# Editing a minibinder against UDP-glucose 4-epimerase

The target is a bacterial UDP-glucose 4-epimerase, and the binder has 63 residues.

Target: MPKTEDMLPKPLSPYAVSKLAAEKYCQVFTRLYGLETVALRYFNVFGPRQDPTSQYSAVIPKFISAIQKDKSPVVFGDGEQSRDFTHVENVVEANLLACERGFEELSGEVFNIACGKRITINKLIRAVNEVLGKAVKPVYADPRPGDVKHSLANIGKARQFLGYEAKVDFYRGIRRVIEDMNAQTESGEASHG

Starting binder: VIDVDDYDDLLDFFSPALNDDDDDDDYAVTFIFYDKDDDGDDYAYLYVPSPGGRTSVARLRRR

Predicted starting complex, target first:
């Protein structure tokens, strides 16, 4: 059920195929030429300074923006779909750990970097409301075709070989995104000098 | 290629590089390559591809 690194990926786009090909090239070059390489996979990354108005923007910045404006976020489905939302600080930590480890332990390897926990869209909305001190209710629309119901990563390999732990859990990550957003707003109003 | 020295530099590097939602049953990825320069300094090169063919690259000195 949780995705592991040795499961067969099912790429659905040319971009997804190119990433898988690059993983395989890294592994082959390690085997044949001793090239020291590591690949880190990330799932549903979120962090500060996301643009909620971008048409490619993820749900977290869109929901934060809507709830701040007292506007109902739109949920496609019943809101019980779930994702492994991963705060970008966990990504930074994983990269630092990979850079500190030795060649013989890591080279040619692929690691899932995530929180390793499912968060439903309904829980996401409750968390954002709680941090903002709001009670904005979502509106529910029909599911989009092809939407995945649940997505979860197994981080056991990264824990074992990198010493990786998701130090910033989902709820702390949400607070940090909102705190960073508020600090930037206050700085922009106060002075530019 | 962007030189990065610490946690905050990496945070700034990754925040824009990984903020796109890629919901096509796929994942974002970093490829790390290790190399020494002519002076014997160890570097890690962090390659972050994104949709549309752009790749963000950072260089971090290893300890």
């Amino acid at each position: 059920m949780p995705k592991t690194e040795d499961m067969l990926p099912k790429p659905l786009s040319p971009y997804a195929v190119s990433k898988l090909a690059a993983e395989k090239y890294c592994q082959v070059f390690t085997r044949l030429y001793g090239l020291e390489t590591v690949a880190l996979r990330y799932f549903n990354v979120f962090g500060p300074r996301q643009d909620p108005t971008s048409q490619y923007s993820a749900v977290i910045p869109k929901f934060i923006s809507a709830i701040q404006k007292d506007k109902s976020p739109v949920v496609f489905g019943d809101g019980e779909q779930s994702r492994d939302f991963t705060h970008v600080e966990n990504v930074v930590e994983a990269n630092l750990l990979a850079c500190e480890r030795g060649f013989e332990e890591l080279s040619g390897e692929v690691f899932n970097i995530a929180c390793g926990k499912r968060i439903t869209i309904n829980k996401l909305i409750r968390a954002v409301n709680e941090v903002l001190g709001k009670a904005v209710k979502p509106v529910y629309a029909d599911p989009r075709p092809g939407d995945v119901k649940h997505s979860l990563a197994n981080i056991g390999k990264a824990r074992q070989f990198l010493g990786y732990e998701a130090k910033v859990d989902f709820y702390r990550g949400i607070r940090r995104v909102i705190e960073d957003m508020n600090a930037q707003t206050e700085s922009g109003e106060a002075s530019h000098g | 290629v962007i030189d990065v020295d610490d946690y905050d530099d990496l945070l700034d590097f990754f925040s824009p590089a990984l903020n796109d939602d890629d919901d096509d049953d796929d994942y974002a990825v970093t490829f790390i390559f290790y190399d020494k320069d002519d002076d014997g300094d160890d570097y890690a090169y962090l390659y972050v591809p994104s949709p549309g063919g752009r790749t963000s690259v950072a260089r971090l000195r290893r300890r």

The binder's first strand pairs with the target strand running from Val38 to Tyr42. Its helix lies against target Val88, Val91, Val92 and Leu96, while an acidic loop approaches target Lys3 and Lys19.

All structures and binding effects described here are computed, and none was measured. Each variant edits the best binder so far, called the template, and is compared with it.

## 1. Tyr27Lys

Binder loop residue Tyr27 lies against target Glu23, Arg41 and Phe43, hydrogen bonding to Glu23, Arg41 and, through its backbone, Lys19. The Tyr27Lys edit is predicted to leave affinity about the same, so the template stays. Lysine keeps the backbone bond and rests on target Tyr42 and Phe43, although its charge sits near Lys3. The ring appears dispensable here.

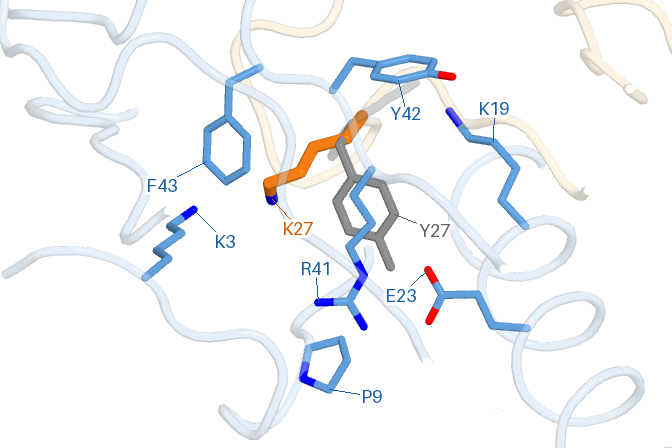
Tyr27Lys near target Lys19, Glu23, Arg41 and Phe43, with the old side chain gray, the new one orange and target residues blue. Dashes in these pictures mark polar contacts in a single prediction; the text goes by what most predictions agree on, which may be fewer bonds.

## 2. Asp23Gln, Asp25Glu and Ala28Met

In the binder loop, Asp23 grazes the target and Asp25 forms a salt bridge with target Lys3. Ala28, in the first strand, pairs with target Tyr42. This variant is predicted to be on par with the template and is set aside. Neither new loop residue holds a steady contact, while Met28 keeps the pairing and reaches target Val45. Gains and losses may cancel.

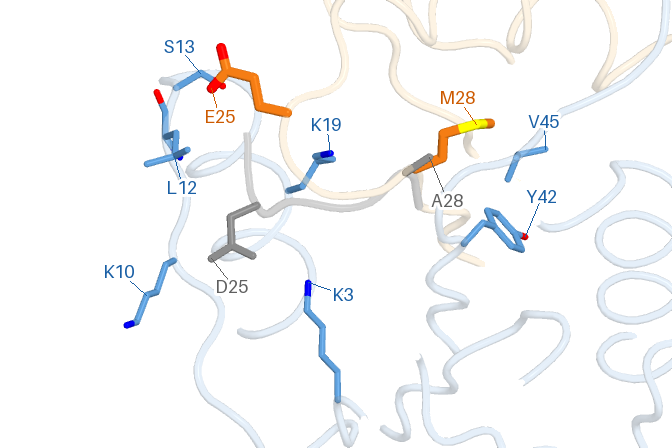
Ala28Met and Asp25Glu with target Lys3, Tyr42 and Val45.

## 3. Tyr7Arg, Tyr27Trp and Leu46Lys

Binder helix residue Tyr7 touches target Val92 and hydrogen bonds to Glu89. Tyr27 sits by target Glu23 and Arg41, and second-strand Leu46 skims target Asn95 and Cys99. On this prediction, the edits would make binding far weaker, and they are dropped. No reliable bound arrangement emerges. Placing charges beside nonpolar surface may be costly, but no single edit can be blamed.

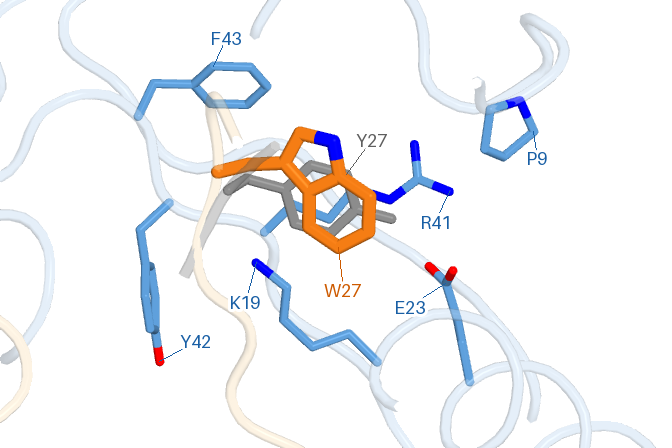
Tyr27Trp with target Lys19, Glu23, Arg41 and Phe43.

## 4. Ser50Pro

Ser50, in the binder's second strand, only brushes target Tyr15. With Ser50Pro, affinity is expected to decrease, so serine stays. Proline makes the same faint contact, which leaves the loss unexplained. Its constrained backbone and missing amide hydrogen may suit the strand poorly.

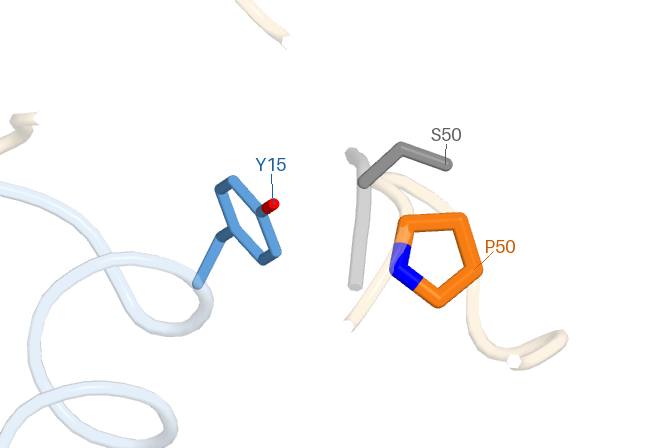
Ser50Pro beside target Tyr15.

## 5. Ile32Val

Binder Ile32 pairs with the backbone of target Val38 and leans on Leu40. The modelled interface after Ile32Val is about as stable as before, and the template is unchanged. The shorter valine loses target Leu40 but keeps the pairing, suggesting that the backbone matters more here.

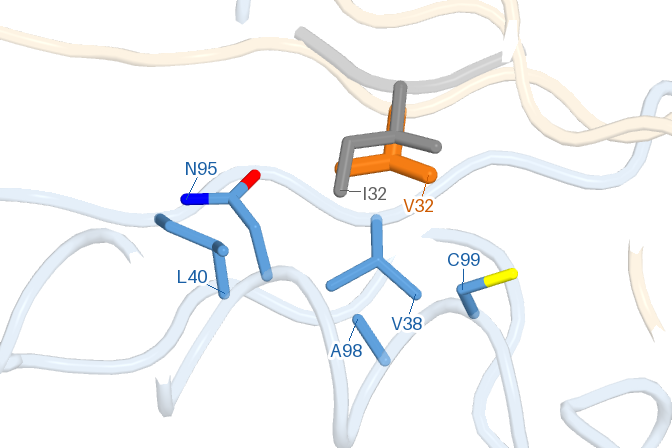
Ile32Val with target Val38 and Leu40.

## 6. Tyr34Phe

Tyr34 ends the binder's first strand. It pairs with target Glu36, touches Val38 and hydrogen bonds to the backbone of Ala98. The Tyr34Phe edit is predicted to increase affinity, and this variant becomes the template.

Phenylalanine keeps the pairing, gives up the Ala98 bond and settles against target Cys99, which binder Ile32 now also reaches. Removing the hydroxyl probably lets the ring fit this nonpolar spot better. A hydrogen bond does not always repay the cost of taking a polar group out of water.

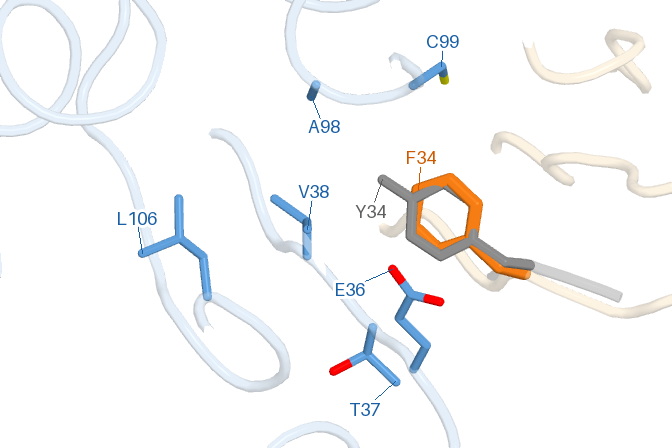
Tyr34Phe with target Glu36, Val38, Ala98 and Cys99.

## 7. Asp24Gly, Asp25Phe and Thr30Val

In the current template, Asp24 hydrogen bonds to the backbone of target Leu12 and Ser13, while Asp25 makes only glancing contacts. Strand residue Thr30 pairs with target Leu40 and hydrogen bonds to Tyr42. This variant is predicted to be a poorer binder and is discarded.

Phe25 spreads across target Pro9, Pro11, Ala16, Lys19 and Leu20, but Gly24 loses the aspartate's bonds and Val30 loses the bond to Tyr42. The added nonpolar contact may not make up for these losses.

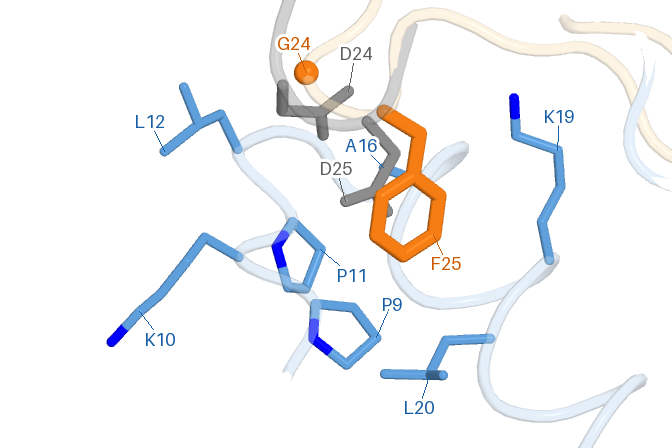
Asp25Phe and Asp24Gly with target Pro9, Pro11, Leu12, Ala16, Lys19 and Leu20.

## 8. Ala28Tyr

Binder Ala28 pairs with target Tyr42 and rests against it. On this prediction, Ala28Tyr would weaken binding, so alanine stays. Tyrosine gains no new partner, and binder Pro51 loses target Tyr56. A rigid ring may be harder to accommodate than the flexible methionine of variant 2.

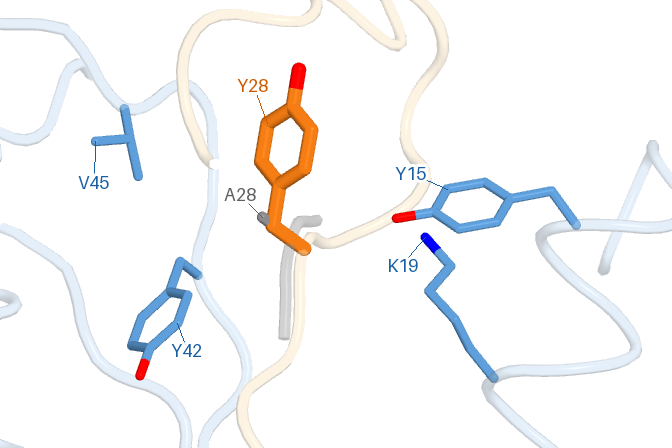
Ala28Tyr with target Tyr42 and Val45.

## 9. Val29Leu

Val29, in the binder's first strand, touches target Lys19. With Val29Leu, computed affinity falls, and the edit is not kept. Leucine extends to target Glu23 and Arg41, while binder Asp22 and Phe31 lose their contacts with Lys19. The longer side chain may crowd this charged cluster.

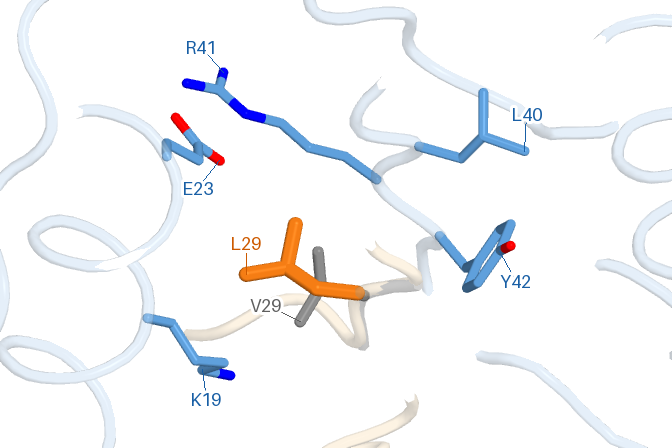
Val29Leu with target Lys19, Glu23 and Arg41.

## 10. Tyr7Phe, Asp26Glu and Thr30Glu

Binder Tyr7 hydrogen bonds to target Glu89, Asp26 forms a salt bridge with target Lys3, and Thr30 hydrogen bonds to target Tyr42. The modelled interface after these edits is more stable, and all three enter the template.

Phe7 loses its hydrogen bond but still covers target Glu89 and Val92. Glu26 keeps the salt bridge and reaches target Val148. Glu30 retains the strand pairing and hydrogen bonds to both target Tyr42 and Asn95. Bridging the target's strand and helix is a plausible benefit, although the edits were not separated.

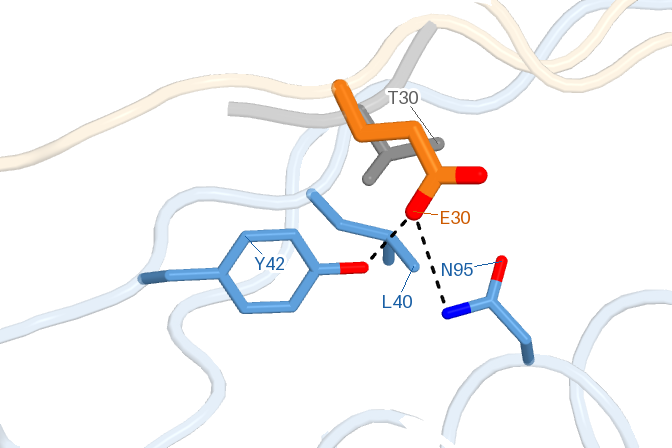
Thr30Glu with target Leu40, Tyr42 and Asn95.

## 11. Val29Leu

In the updated template, Val29 still touches target Lys19. Val29Leu is again predicted to decrease affinity and is left out. Leucine once more reaches target Glu23 and Arg41, and binder Leu18 shifts from target Tyr42 and Val91 to Val88. The extra bulk may disturb how the binder sits.

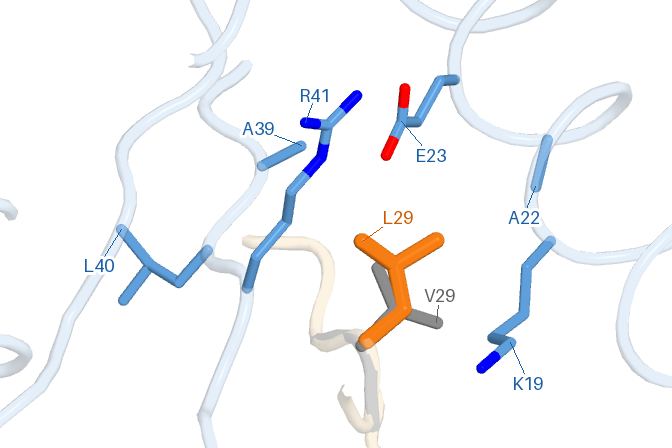
Val29Leu with target Lys19, Ala22, Glu23 and Arg41.

## 12. Pro16Asp, Val29Leu and Phe33Val

Binder helix residue Pro16 grazes target Arg49. In the first strand, Val29 touches target Lys19, and Phe33 lies against target Cys26, Leu35 and Thr37. This variant is predicted to be a better binder and becomes the template.

Asp16 has no lasting contact, and Val33 touches only target Leu35. Leu29 meets target Lys19 and Glu23 but no longer Arg41. Shrinking residue 33 may let the strand accommodate leucine, or removing proline may help the helix. The contacts cannot settle this, but an edit that is unfavorable alone can evidently belong to a favorable combination.

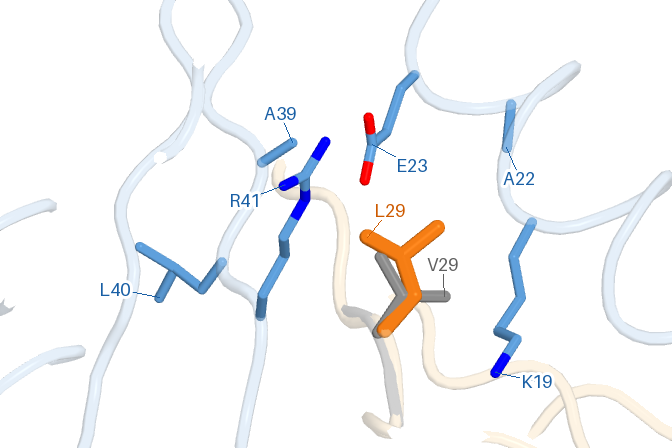
Val29Leu with target Lys19, Glu23, Ala39 and Arg41.

## 13. Asn19Ser, Phe31Ile and Leu60Tyr

Binder loop residue Asn19 skims target Val45 and Arg49. Phe31 rests on target Ala22 and Cys26, and third-strand Leu60 on target Cys99. On this prediction, the edits would make little difference to binding, and they are not retained.

Ser19 remains peripheral, Ile31 adds target Ala39, and Tyr60 reaches target Leu96 and hydrogen bonds to Glu100. Losses elsewhere, including binder Arg62's salt bridge with target Glu36, may offset these gains.

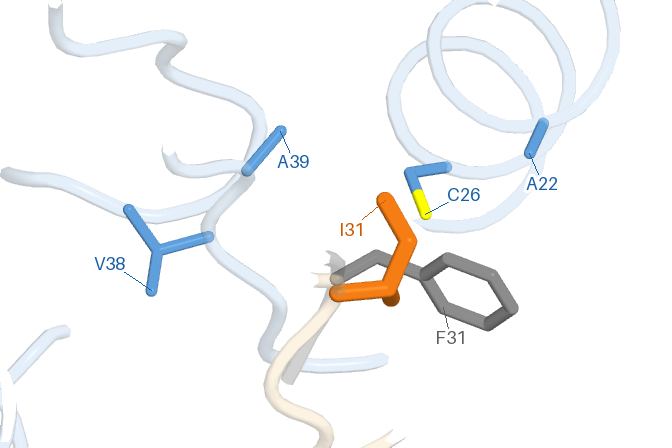
Phe31Ile with target Ala22, Cys26 and Ala39.

## 14. Ser15Ala

Binder helix residue Ser15 lightly touches target Pro48, Arg49 and Val88. With Ser15Ala, affinity is expected to hold steady, as does the template. Alanine nestles against Pro48, apparently too small a gain to matter.

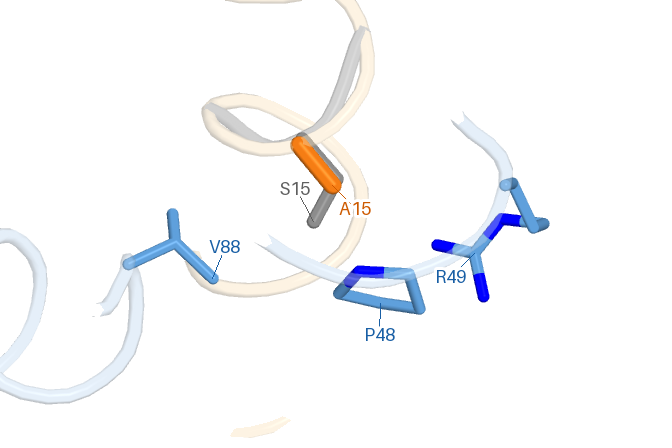
Ser15Ala with target Pro48, Arg49 and Val88.

## 15. Phe7Tyr, Ser15Ala and Asn19Ser

Binder Phe7 covers target Glu89, Val92 and Glu93, while Ser15 and Asn19 sit at the margin near target Arg49. The modelled interface after these edits is about as stable as before, so the template stands. Tyr7 regains its bond to target Glu89, Ala15 meets Pro48, and Ser19 grazes Gln50. Either ring seems acceptable at position 7.

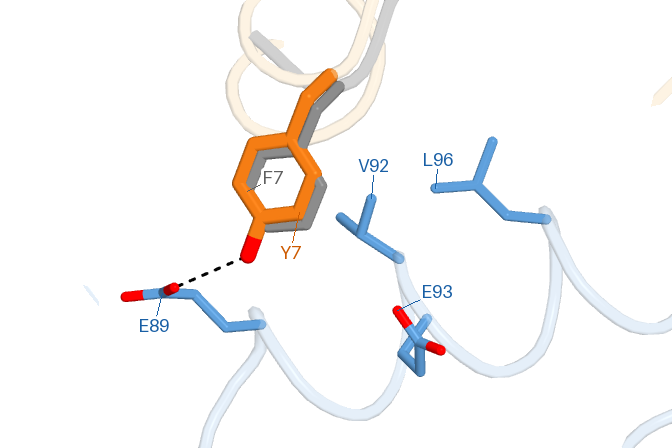
Phe7Tyr with target Glu89, Val92 and Glu93.

## 16. Pro49Leu

Pro49, in the binder's second strand, hydrogen bonds through its backbone to target Tyr15. Pro49Leu is predicted to leave affinity essentially unchanged and is not adopted. Leucine preserves that bond and adds contact with target Lys19, suggesting that the backbone does most of the work.

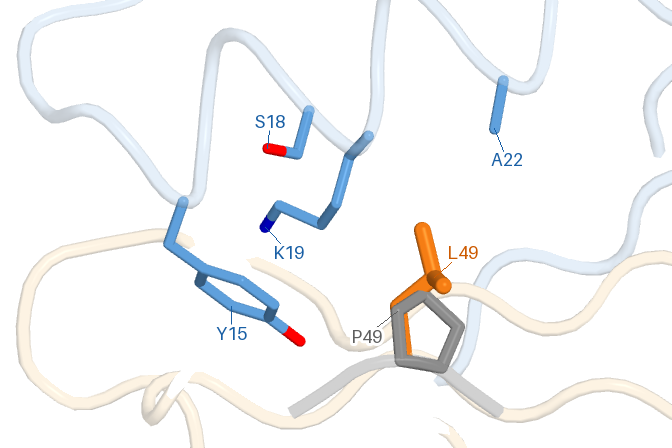
Pro49Leu with target Tyr15 and Lys19.

## What the target wants from a binder

The best design is variant 12, which carries Tyr7Phe, Pro16Asp, Asp26Glu, Val29Leu, Thr30Glu, Phe33Val and Tyr34Phe. It is predicted to bind far better than the starting design, with a confidently modelled interface.

Final binder: VIDVDDFDDLLDFFSDALNDDDDDDEYALEFIVFDKDDDGDDYAYLYVPSPGGRTSVARLRRR

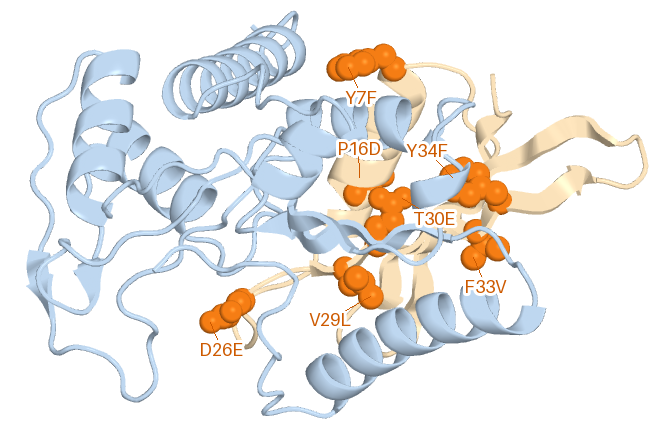
The final complex, with the target pale blue, the binder pale orange and side chains that differ from the start shown as orange spheres.

The predictions favor a strand whose residues 28, 30, 32 and 34 pair with target Tyr42, Leu40, Val38 and Glu36. Along it, they favor alanine at 28, a hydrogen-bonding side chain such as glutamate at 30, nonpolar residues at 31 and 32, and phenylalanine at 34 against target Cys99. The last is the only improvement traced to a single edit.

The favored helix presents an aromatic ring at 7, with Leu10, Leu11, Phe14 and Leu18 covering the target's nonpolar patch around Val91 and Val92. Acidic binder residues 25 and 26 complement target Lys19 and Lys3, while binder Asp42 and Arg62 pair with target Arg101 and Glu36.

The predictions argue against tyrosine at 28, proline at 50, and leucine at 29 without its accompanying edits. They also disfavor the combinations that put positive charges at 7 and 46 or stripped polar groups from 24, 25 and 30. Throughout, added contact alone is a poor guide to predicted binding.